The target here is the ribosomal processing cysteine protease Prp from Eubacteriales, possibly one domain of it, and the binder is a nanobody of 112 residues. Both are numbered straight along the chains shown, not by an antibody scheme.

Target: MIKAVIYHNKDGKIKGFKVKGHAGFGTAGNDIVCAAVSAVVYTALGGLDELAGFRNFVERDGYMECHVPDGLNETESYIADIILKTMVIGLRQIEADYSEYIQLRFKEV

Starting nanobody: EVQLVESGGGLVQAGGSLRLSCVASGILFRLHNIAWYRQPPGNERDWVATINAVMTIYADSVKGRFTVSRDNAKNTLYLQMNSLEPEDTATYYCWDYLTKIWGQGTLVTVSS

The predicted pose of the binder on its target:
């Protein structure tokens, strides 16, 4: 089972995320759920790099972690938040169809 | 020009229900993080709830009793308040985190 945790503050801004149990990070897999999650997550990371200007993430076997840095201006912060909410929308769609393979949770920080 | 206009406040008996509205102009609520705050008489504003496209977050004091929702077509935010208690008496405001604009407020009075 893939477990994704979305971190947010009281204002509703996404501050980061963790994805665990995803064997497909860096490994080509036959698991359709792993491939879908990887596509959504890596698209979001690419968007953060290209449009919000940061690459604050750690990747290892079955694990991905991303943090939004504190020094973003208002425009960069808004762009990052929209990209990450788009990622969450994508992950929810996967969870709706494959709930036995992925669990999405939110945690306030 | 951004404006937030609250309505629906009034006098209600303890245990009762009331539904507040916040109508926005100059912004699209679906693109923003929006909150309800309340200010009890003689006190500071307290956070009540936040809503955006992907989540709704509630203060512990209102969980299970209050529900935030929105109607994107009407650019309107709602606060459904159930099981009201006298300590819920306050002026209720909506707040946009992005533009940092408050509404004018709507008064809720809960009588015993």
């Amino acid at each position: 089972m893939i477990k994704a945790v979305i971190y947010h503050n009281k204002d509703g801004k996404i501050k980061g995320f963790k994805v665990k149990g995803h064997a497909g990070f860096g490994t080509a897999g036959n698991d359709i759920v792993c491939a879908a999650v990887s596509a959504v997550v890596y698209t979001a990371l690419g968007g953060l790099d290209e449009l919000a200007g940061f690459r604050n993430f750690v990747e290892r076997d079955g694990y991905m972690e991303c943090h939004v840095p504190d020094g973003l201006n208002e425009t960069e912060s808004y762009i990052a938040d929209i990209i990450l909410k788009t990622m969450v929308i994508g992950l929810r769609q996967i969870e709706a169809d494959y709930s036995e393979y992925i669990q999405l949770r939110f945690k306030e920080v | 020009e951004v404006q937030l206009v609250e309505s629906g406040g009034g006098l209600v008996q303890a245990g009762g229900s009331l539904r507040l509205s916040c109508v926005a102009s100059g912004i699209l609520f679906r693109l923003h993080n929006i909150a309800w705050y309340r200010q009890p008489p003689g006190n500071e504003r307290d956070w009540v709830a936040t809503i955006n496209a992907v989540m709704t977050i509630y203060a512990d004091s209102v969980k299970g009793r209050f529900t935030v929702s929105r109607d994107n077509a009407k650019n309107t935010l709602y606060l459904q308040m159930n099981s009201l208690e006298p300590e819920d008496t306050a002026t209720y405001y909506c707040w946009d985190y992005l533009t940092k604009i408050w509404g004018q407020g709507t008064l809720v009075t809960v009588s015993s």

Everything below, structures and changes in binding alike, is what a computational model predicts, and none of it has been observed in an experiment.

In the modelled complex, the nanobody sits across three pieces of the target: a loop from Asn9 to Ile14, strand residues including His8 and Phe106, and helical residues between Glu74 and Arg92. CDR2 covers the most ground. The binder's Thr50 and Asn52 hydrogen-bond through their side chains to the backbone of the target's Lys10 and Gly12. Val54 lies against Lys85, Val88 and Ile89, and its backbone bonds to Arg92. Met55 covers His8 and Phe106, and Ile57 also rests on His8. From CDR1, the Leu31 backbone bonds to Tyr78, while the Asn33 side chain reaches Lys85 and the backbone of Asp11. In CDR3, Tyr97 sits on Asp11 and Leu98 on Tyr78. Framework residue Trp47 adds contact with Lys10.

Each variant below is built on the running best, which at first is the starting design.

The first variant carries Y97E, in CDR3. It ranks far lower than the running best, which stays as it is. Tyr97 rests on the target's Asp11, but with glutamate the model finds no binding arrangement it trusts, so only the lost contact can be discussed. A plausible reason is that glutamate gives up the aromatic ring and brings negative charge towards an aspartate.

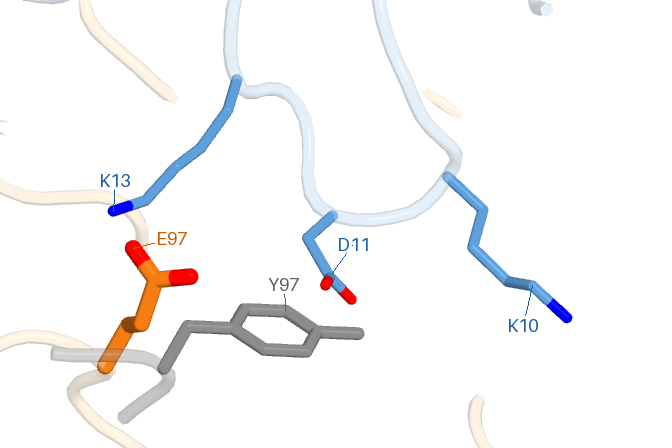
Y97E near target residues Lys10, Asp11 and Lys13, with the old side chain in gray, the new one in orange and the target in blue. In every panel, a dashed line is a polar contact in that particular model; the text goes by what most predictions agree on, which may be fewer bonds.

Next come L31H, T50E and Y97H together. This variant ranks far lower and is dropped. The edits touch the backbone bond to Tyr78, the Thr50 side chain's bond to the Lys10 backbone, and the packing on Asp11. The complex is no longer predicted with confidence. T50E may hurt by placing a negative charge beside Asp11, but nothing here separates the three edits.

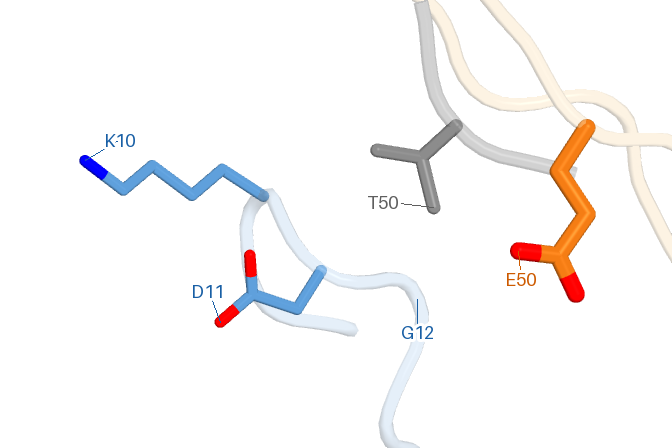
T50E, with target residues Lys10, Asp11 and Gly12.

I57Q changes a single CDR2 residue, and the variant ranks far lower than the running best, which is kept. Ile57 lies against the target's His8 as a purely hydrophobic side chain. Glutamine is of similar size but polar, so it probably pays more to be buried there. The model cannot place this variant reliably.

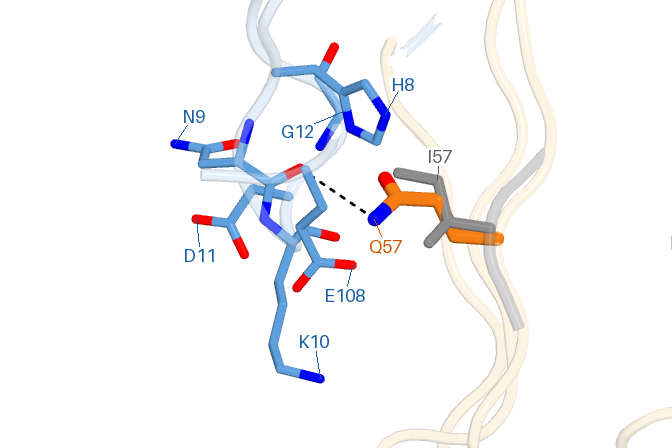
I57Q, with His8, Asn9, Lys10 and Glu108 among the target residues drawn.

Another variant combines L31A, Y97W and L98I. It ranks far lower, so none of the three edits is carried forward. Leu31 meets Tyr78 through its backbone, Tyr97 covers Asp11, and Leu98 covers Tyr78; no dependable pose remains to show what replaces them. Tryptophan keeps an aromatic ring at 97 and isoleucine keeps a hydrophobic group at 98, so the old contacts don't explain the size of the drop.

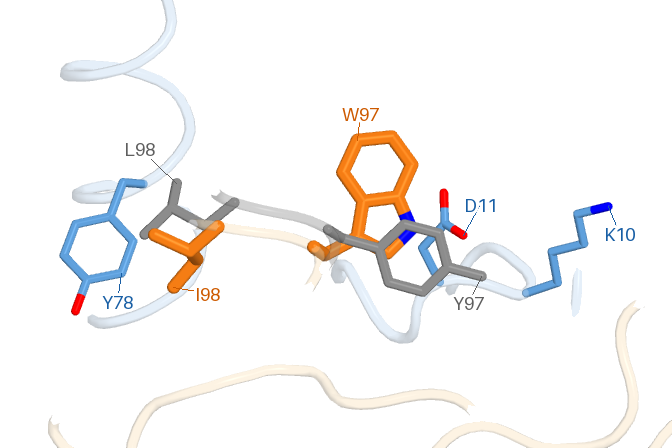
Y97W and L98I, with target residues Lys10, Asp11 and Tyr78.

With I57P, the same CDR2 position receives proline. The variant ranks far lower, and the running best is unchanged. Isoleucine's contact with His8 can no longer be counted on, as the predicted complex is uncertain. Proline is smaller and stiffens the backbone, which may be a poor fit for this stretch of CDR2.

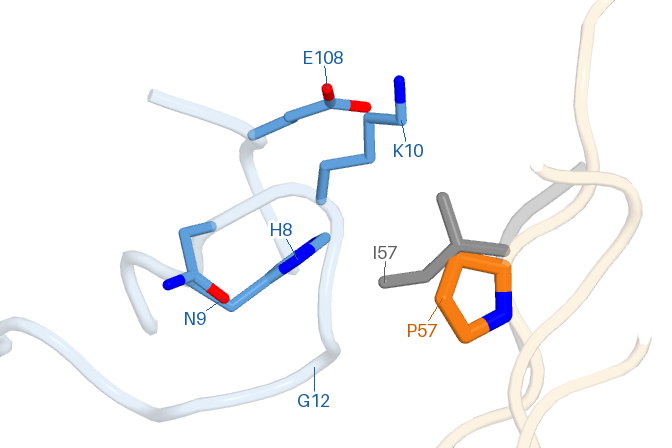
I57P, with target residues His8, Asn9, Lys10, Gly12 and Glu108.

Y97D puts aspartate where tyrosine rests on the target's Asp11. Far lower is where it ranks, and the edit is discarded. Like glutamate, aspartate removes the ring and adds negative charge near another acid, which is the likeliest problem. The model offers no pose firm enough to test that idea.

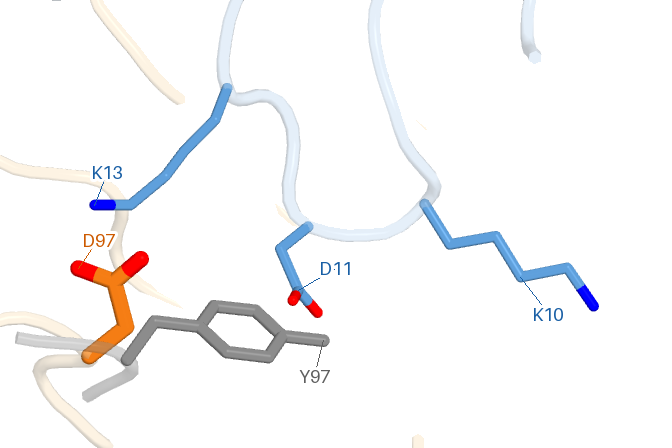
Y97D, with target residues Lys10, Asp11 and Lys13.

L31Y, V54L and I57P are tried as a set, and the variant ranks far lower than the running best, which stays in place. Val54 matters on paper, since it touches Lys85, Val88 and Ile89 and bonds to Arg92 through its backbone. Still, I57P does as badly by itself, so it could account for the result alone, and L31Y and V54L can't be judged from this shaky prediction.

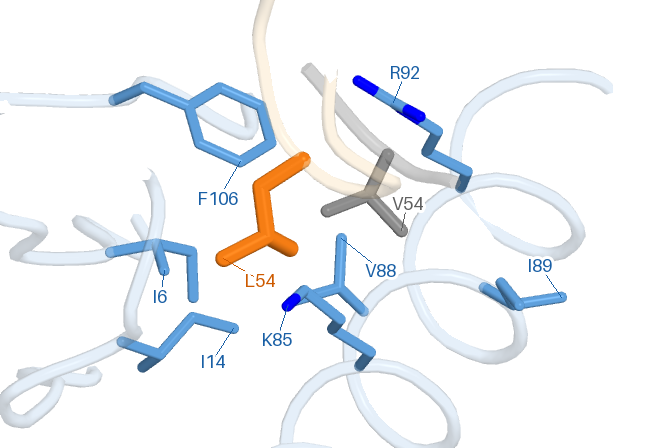
V54L laid onto the earlier design's pose, with Lys85, Val88, Ile89 and Arg92 among the target residues drawn.

L98M is a single edit in CDR3. The variant ranks plainly lower, though not by the widest margin, and leucine is retained. Leu98 sits on the target's Tyr78. Methionine is also hydrophobic and about as large, so the contacts don't really explain the loss; all that can be said is that the model becomes unsure how the two proteins meet.

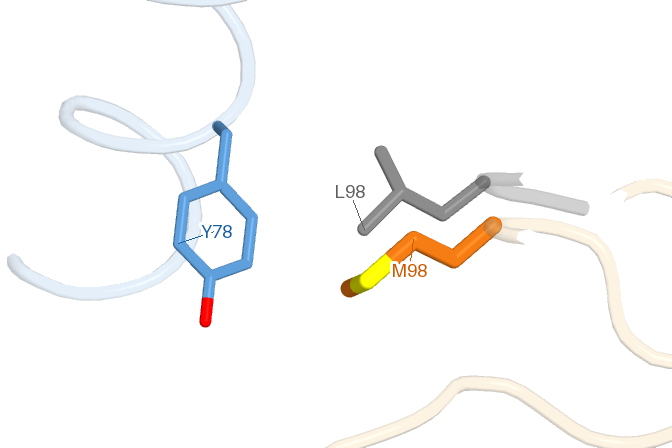
L98M, with target residue Tyr78.

L98V shortens the same side chain, and the variant ranks far lower. Leucine stays. Valine is hydrophobic too, but it has less reach, so it may cover less of the Tyr78 ring. That remains a guess, because the model has no settled view of this complex.

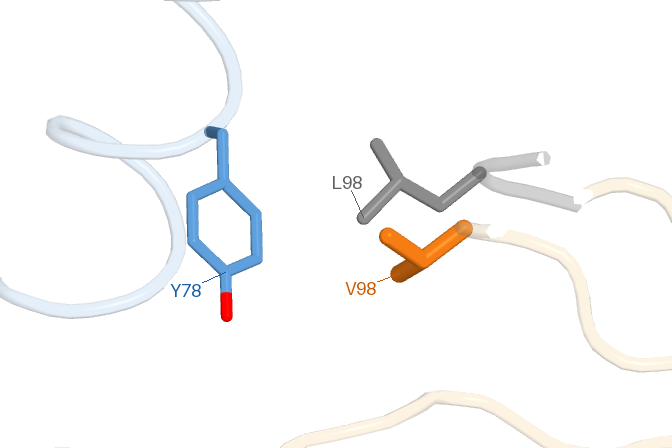
L98V, with target residue Tyr78.

N33K, V54M and K100N go in together. The result ranks far lower, and the running best carries on without them. Asn33 has the most to lose: its side chain bonds to Lys85 and to the Asp11 backbone, and it also packs on Asp11 and Gly12. Lysine there would bring positive charge towards Lys85, a likely clash of charges. Lys100 makes only marginal contact with Glu74. The blame can't be divided among the three, and the pose is not trustworthy.

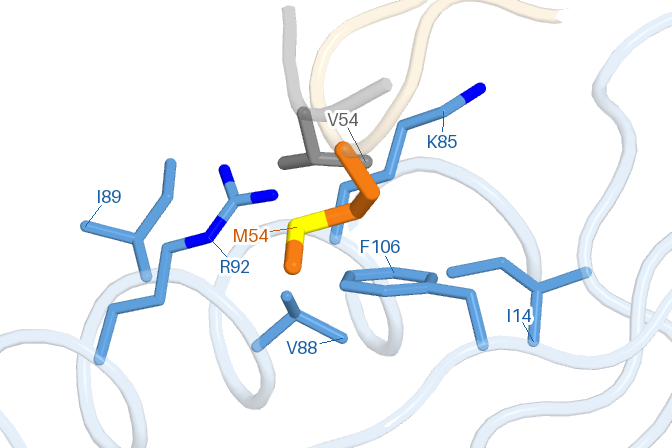
V54M laid onto the earlier design's pose, with Lys85, Val88, Ile89 and Arg92 among the target residues drawn.

The next variant joins F29I, I34M and L98R. It ranks higher than the running best and replaces it, so all three edits are carried forward. Residues 29 and 34 have no steady contact with the target before or after. At 98, arginine still packs on Tyr78, as leucine did. Its long side chain can cover an aromatic ring, and its positive charge may suit a surface that includes Glu74 and Asp81, although no salt bridge appears. How much each edit contributes is unknown.

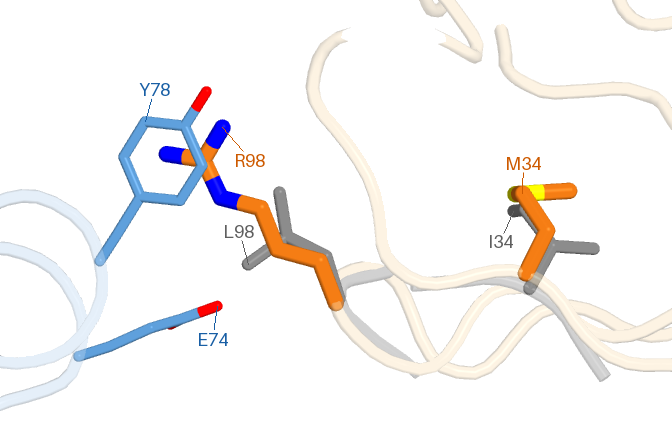
L98R and I34M, with target residues Glu74 and Tyr78.

On this new background, L31V, V54P and Y97I are combined. The variant ranks far lower and is set aside. Three contact points change at once: the backbone bond to Tyr78, the Val54 patch on the helix, and the ring on Asp11. Proline at 54 is a reasonable suspect, since it restricts a backbone that bonds to Arg92, but the trio isn't separated and the modelled interface is not reliable.

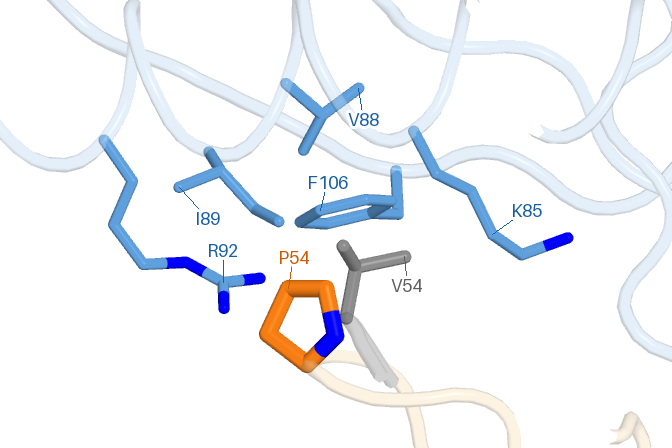
V54P laid onto the earlier design's pose, with target residues Lys85, Val88, Ile89, Arg92 and Phe106.

V54Q tests that position by itself. It ranks far lower than the running best, and valine is kept. Val54 nestles against Val88, Ile89 and the side chain of Lys85. Glutamine is larger and polar, so it likely suits this mostly hydrophobic patch poorly. Confidence in the complex disappears with the edit.

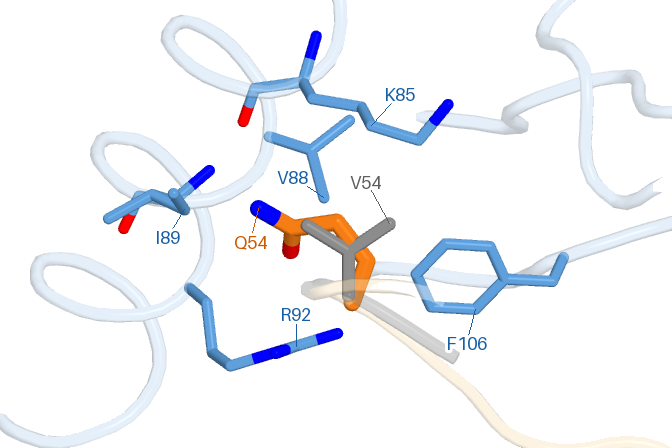
V54Q laid onto the earlier design's pose, with target residues Lys85, Val88, Ile89, Arg92 and Phe106.

N33S, N52Y and Y97N arrive as a group, and the group ranks far lower. The running best is untouched. Asn33 and Asn52 both bond through their side chains to the target's 11–12 loop, at the backbone of Asp11 and Gly12 respectively, and Asn52 also packs on Lys85. Serine is shorter and tyrosine much bulkier, so either could disturb that fit. Which one matters is open, as the model commits to no pose.

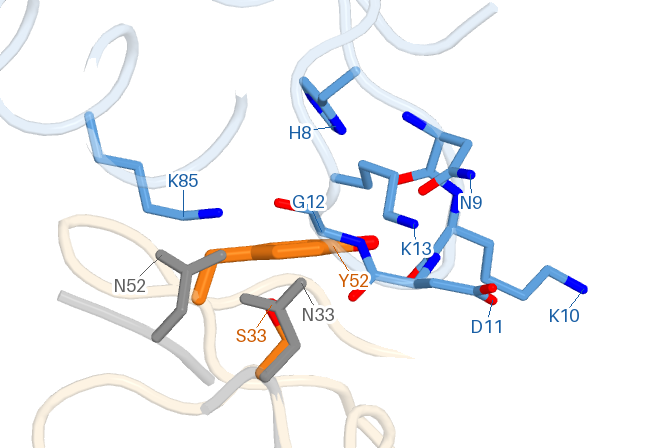
N33S and N52Y laid onto the earlier design's pose, with Lys10, Asp11, Gly12 and Lys85 among the target residues drawn.

M55F swaps one large hydrophobic side chain in CDR2 for another. The variant ranks level with the running best, so methionine stays. Met55 packs on His8 and Phe106; phenylalanine keeps both and also touches Gly12. The likely reading is that this site accepts a bulky hydrophobic group of either kind, and that the added contact gains nothing in the prediction.

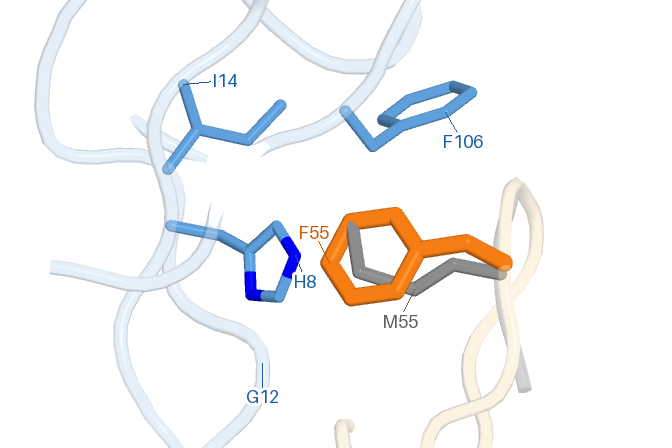
M55F, with target residues His8, Gly12, Ile14 and Phe106.

L31W is a lone edit in CDR1, and it ranks far lower. Leucine remains. Residue 31 bonds to Tyr78 through its backbone, which any amino acid at this position has, so the side chain must matter in some other way. Tryptophan's bulk may push the loop out of place. The computed complex is too uncertain to show it.

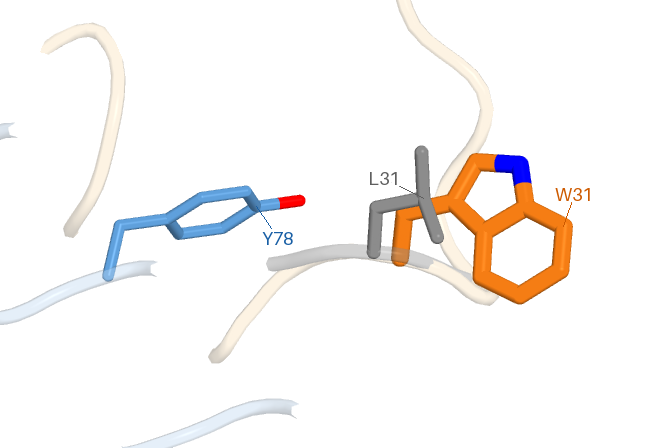
L31W, with target residue Tyr78.

T50Q, Y97E and R98V form the next combination. The variant ranks far lower than the running best, which keeps Thr50, Tyr97 and Arg98. Thr50 bonds to the Lys10 backbone and packs on Asp11, and glutamine's extra length may not fit there. R98V also removes the arginine over Tyr78. The separate effects can't be told apart, and the binding mode is left unresolved.

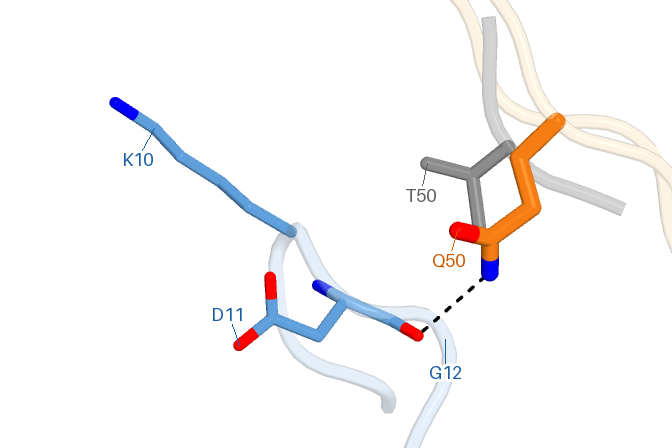
T50Q, with target residues Lys10, Asp11 and Gly12.

M55Q puts a polar side chain between His8 and Phe106. It ranks far lower, and methionine is kept. Glutamine is close to methionine in size, so polarity is the likelier trouble: a hydrophobic contact with Phe106 is exchanged for a group that prefers water. The model loses its grip on the interface.

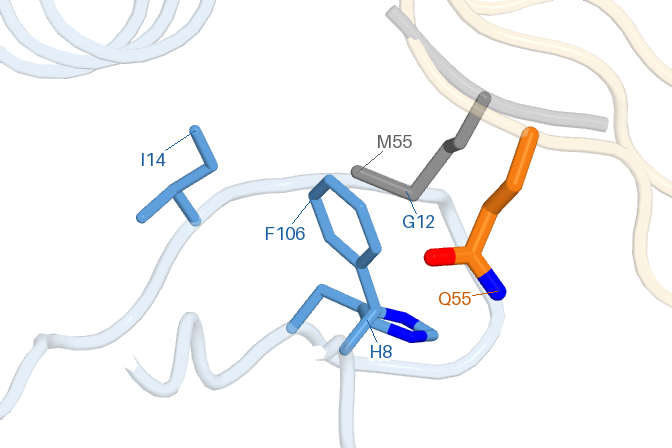
M55Q, with target residues His8, Gly12, Ile14 and Phe106.

Y97E now appears alone on the background that holds Ile29, Met34 and Arg98. It ranks higher than the running best and takes its place. Glu97 still packs on Asp11, and it now also touches Lys13 and forms a salt bridge with it, which probably offsets the nearness of Asp11. Elsewhere, Asn33 trades its bond to the Asp11 backbone for one to Asp81, and Trp95 comes to rest on Asp11. The same edit ranks far lower on the starting design, so the background matters, though which of its three edits makes the difference isn't shown.

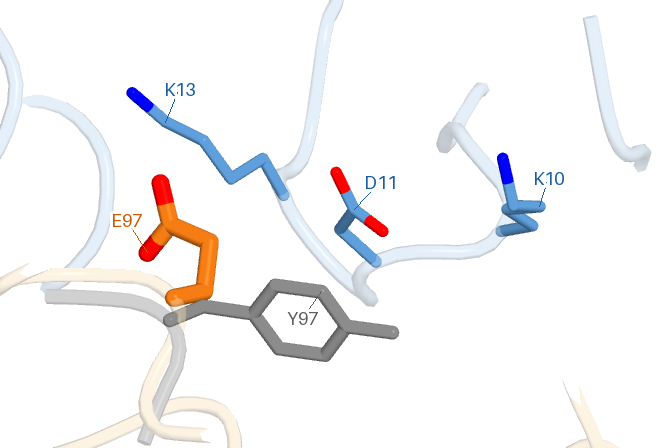
Y97E, with target residues Lys10, Asp11 and Lys13.

That completes the variants. The overall best is this last one, which differs from the starting design by F29I, I34M, Y97E and L98R. It ranks far higher than the start, and its interface is predicted with confidence.

Final nanobody: EVQLVESGGGLVQAGGSLRLSCVASGILIRLHNMAWYRQPPGNERDWVATINAVMTIYADSVKGRFTVSRDNAKNTLYLQMNSLEPEDTATYYCWDERTKIWGQGTLVTVSS

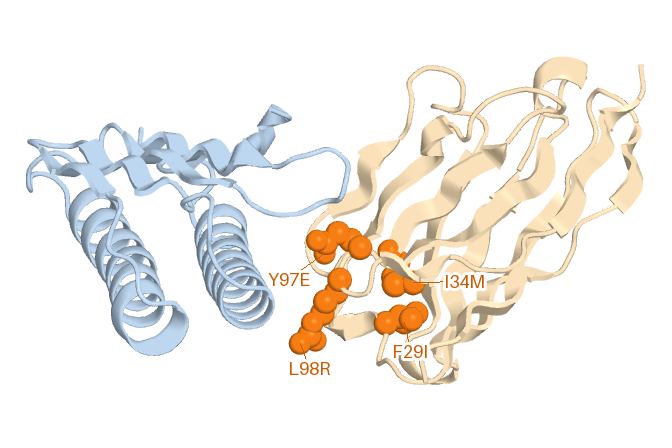
The whole final complex, with the target in pale blue, the binder in pale orange and the side chains that differ from the start as orange spheres.

What, then, does this target want from a binder? The predictions favor a hydrophobic CDR2 edge. Position 57 calls for isoleucine against His8, since glutamine and proline each fail alone. Position 55 wants a large hydrophobic side chain over His8 and Phe106: methionine and phenylalanine do equally well, and glutamine does not. Position 54 favors valine against Val88 and Ile89. Glutamine fails there by itself, while leucine, methionine and proline are tried only in combinations that fail.

Around the target's loop, small polar side chains carry the hydrogen bonds: Thr50 to Lys10, Asn52 to Gly12, and Asn33 to Lys85 and, in the final design, Asp81. Keeping them is the cautious choice, although every replacement there comes alongside other edits. Leu31 is also best left alone. Tryptophan fails there, even though the visible contact belongs to the backbone.

CDR3 is where charge helps. Arginine at 98 covers Tyr78 in a variant that ranks higher, but it arrives with F29I and I34M, so its own share is uncertain. Valine and methionine both do worse than leucine at that position. Glutamate at 97 pays off when it pairs with Lys13, and only on the improved background; on the starting design, both glutamate and aspartate fail. The thing to avoid is an acid near Asp11 with no basic partner, along with polar groups in the hydrophobic CDR2 contacts. It is also worth retesting a failed edit once its surroundings have changed.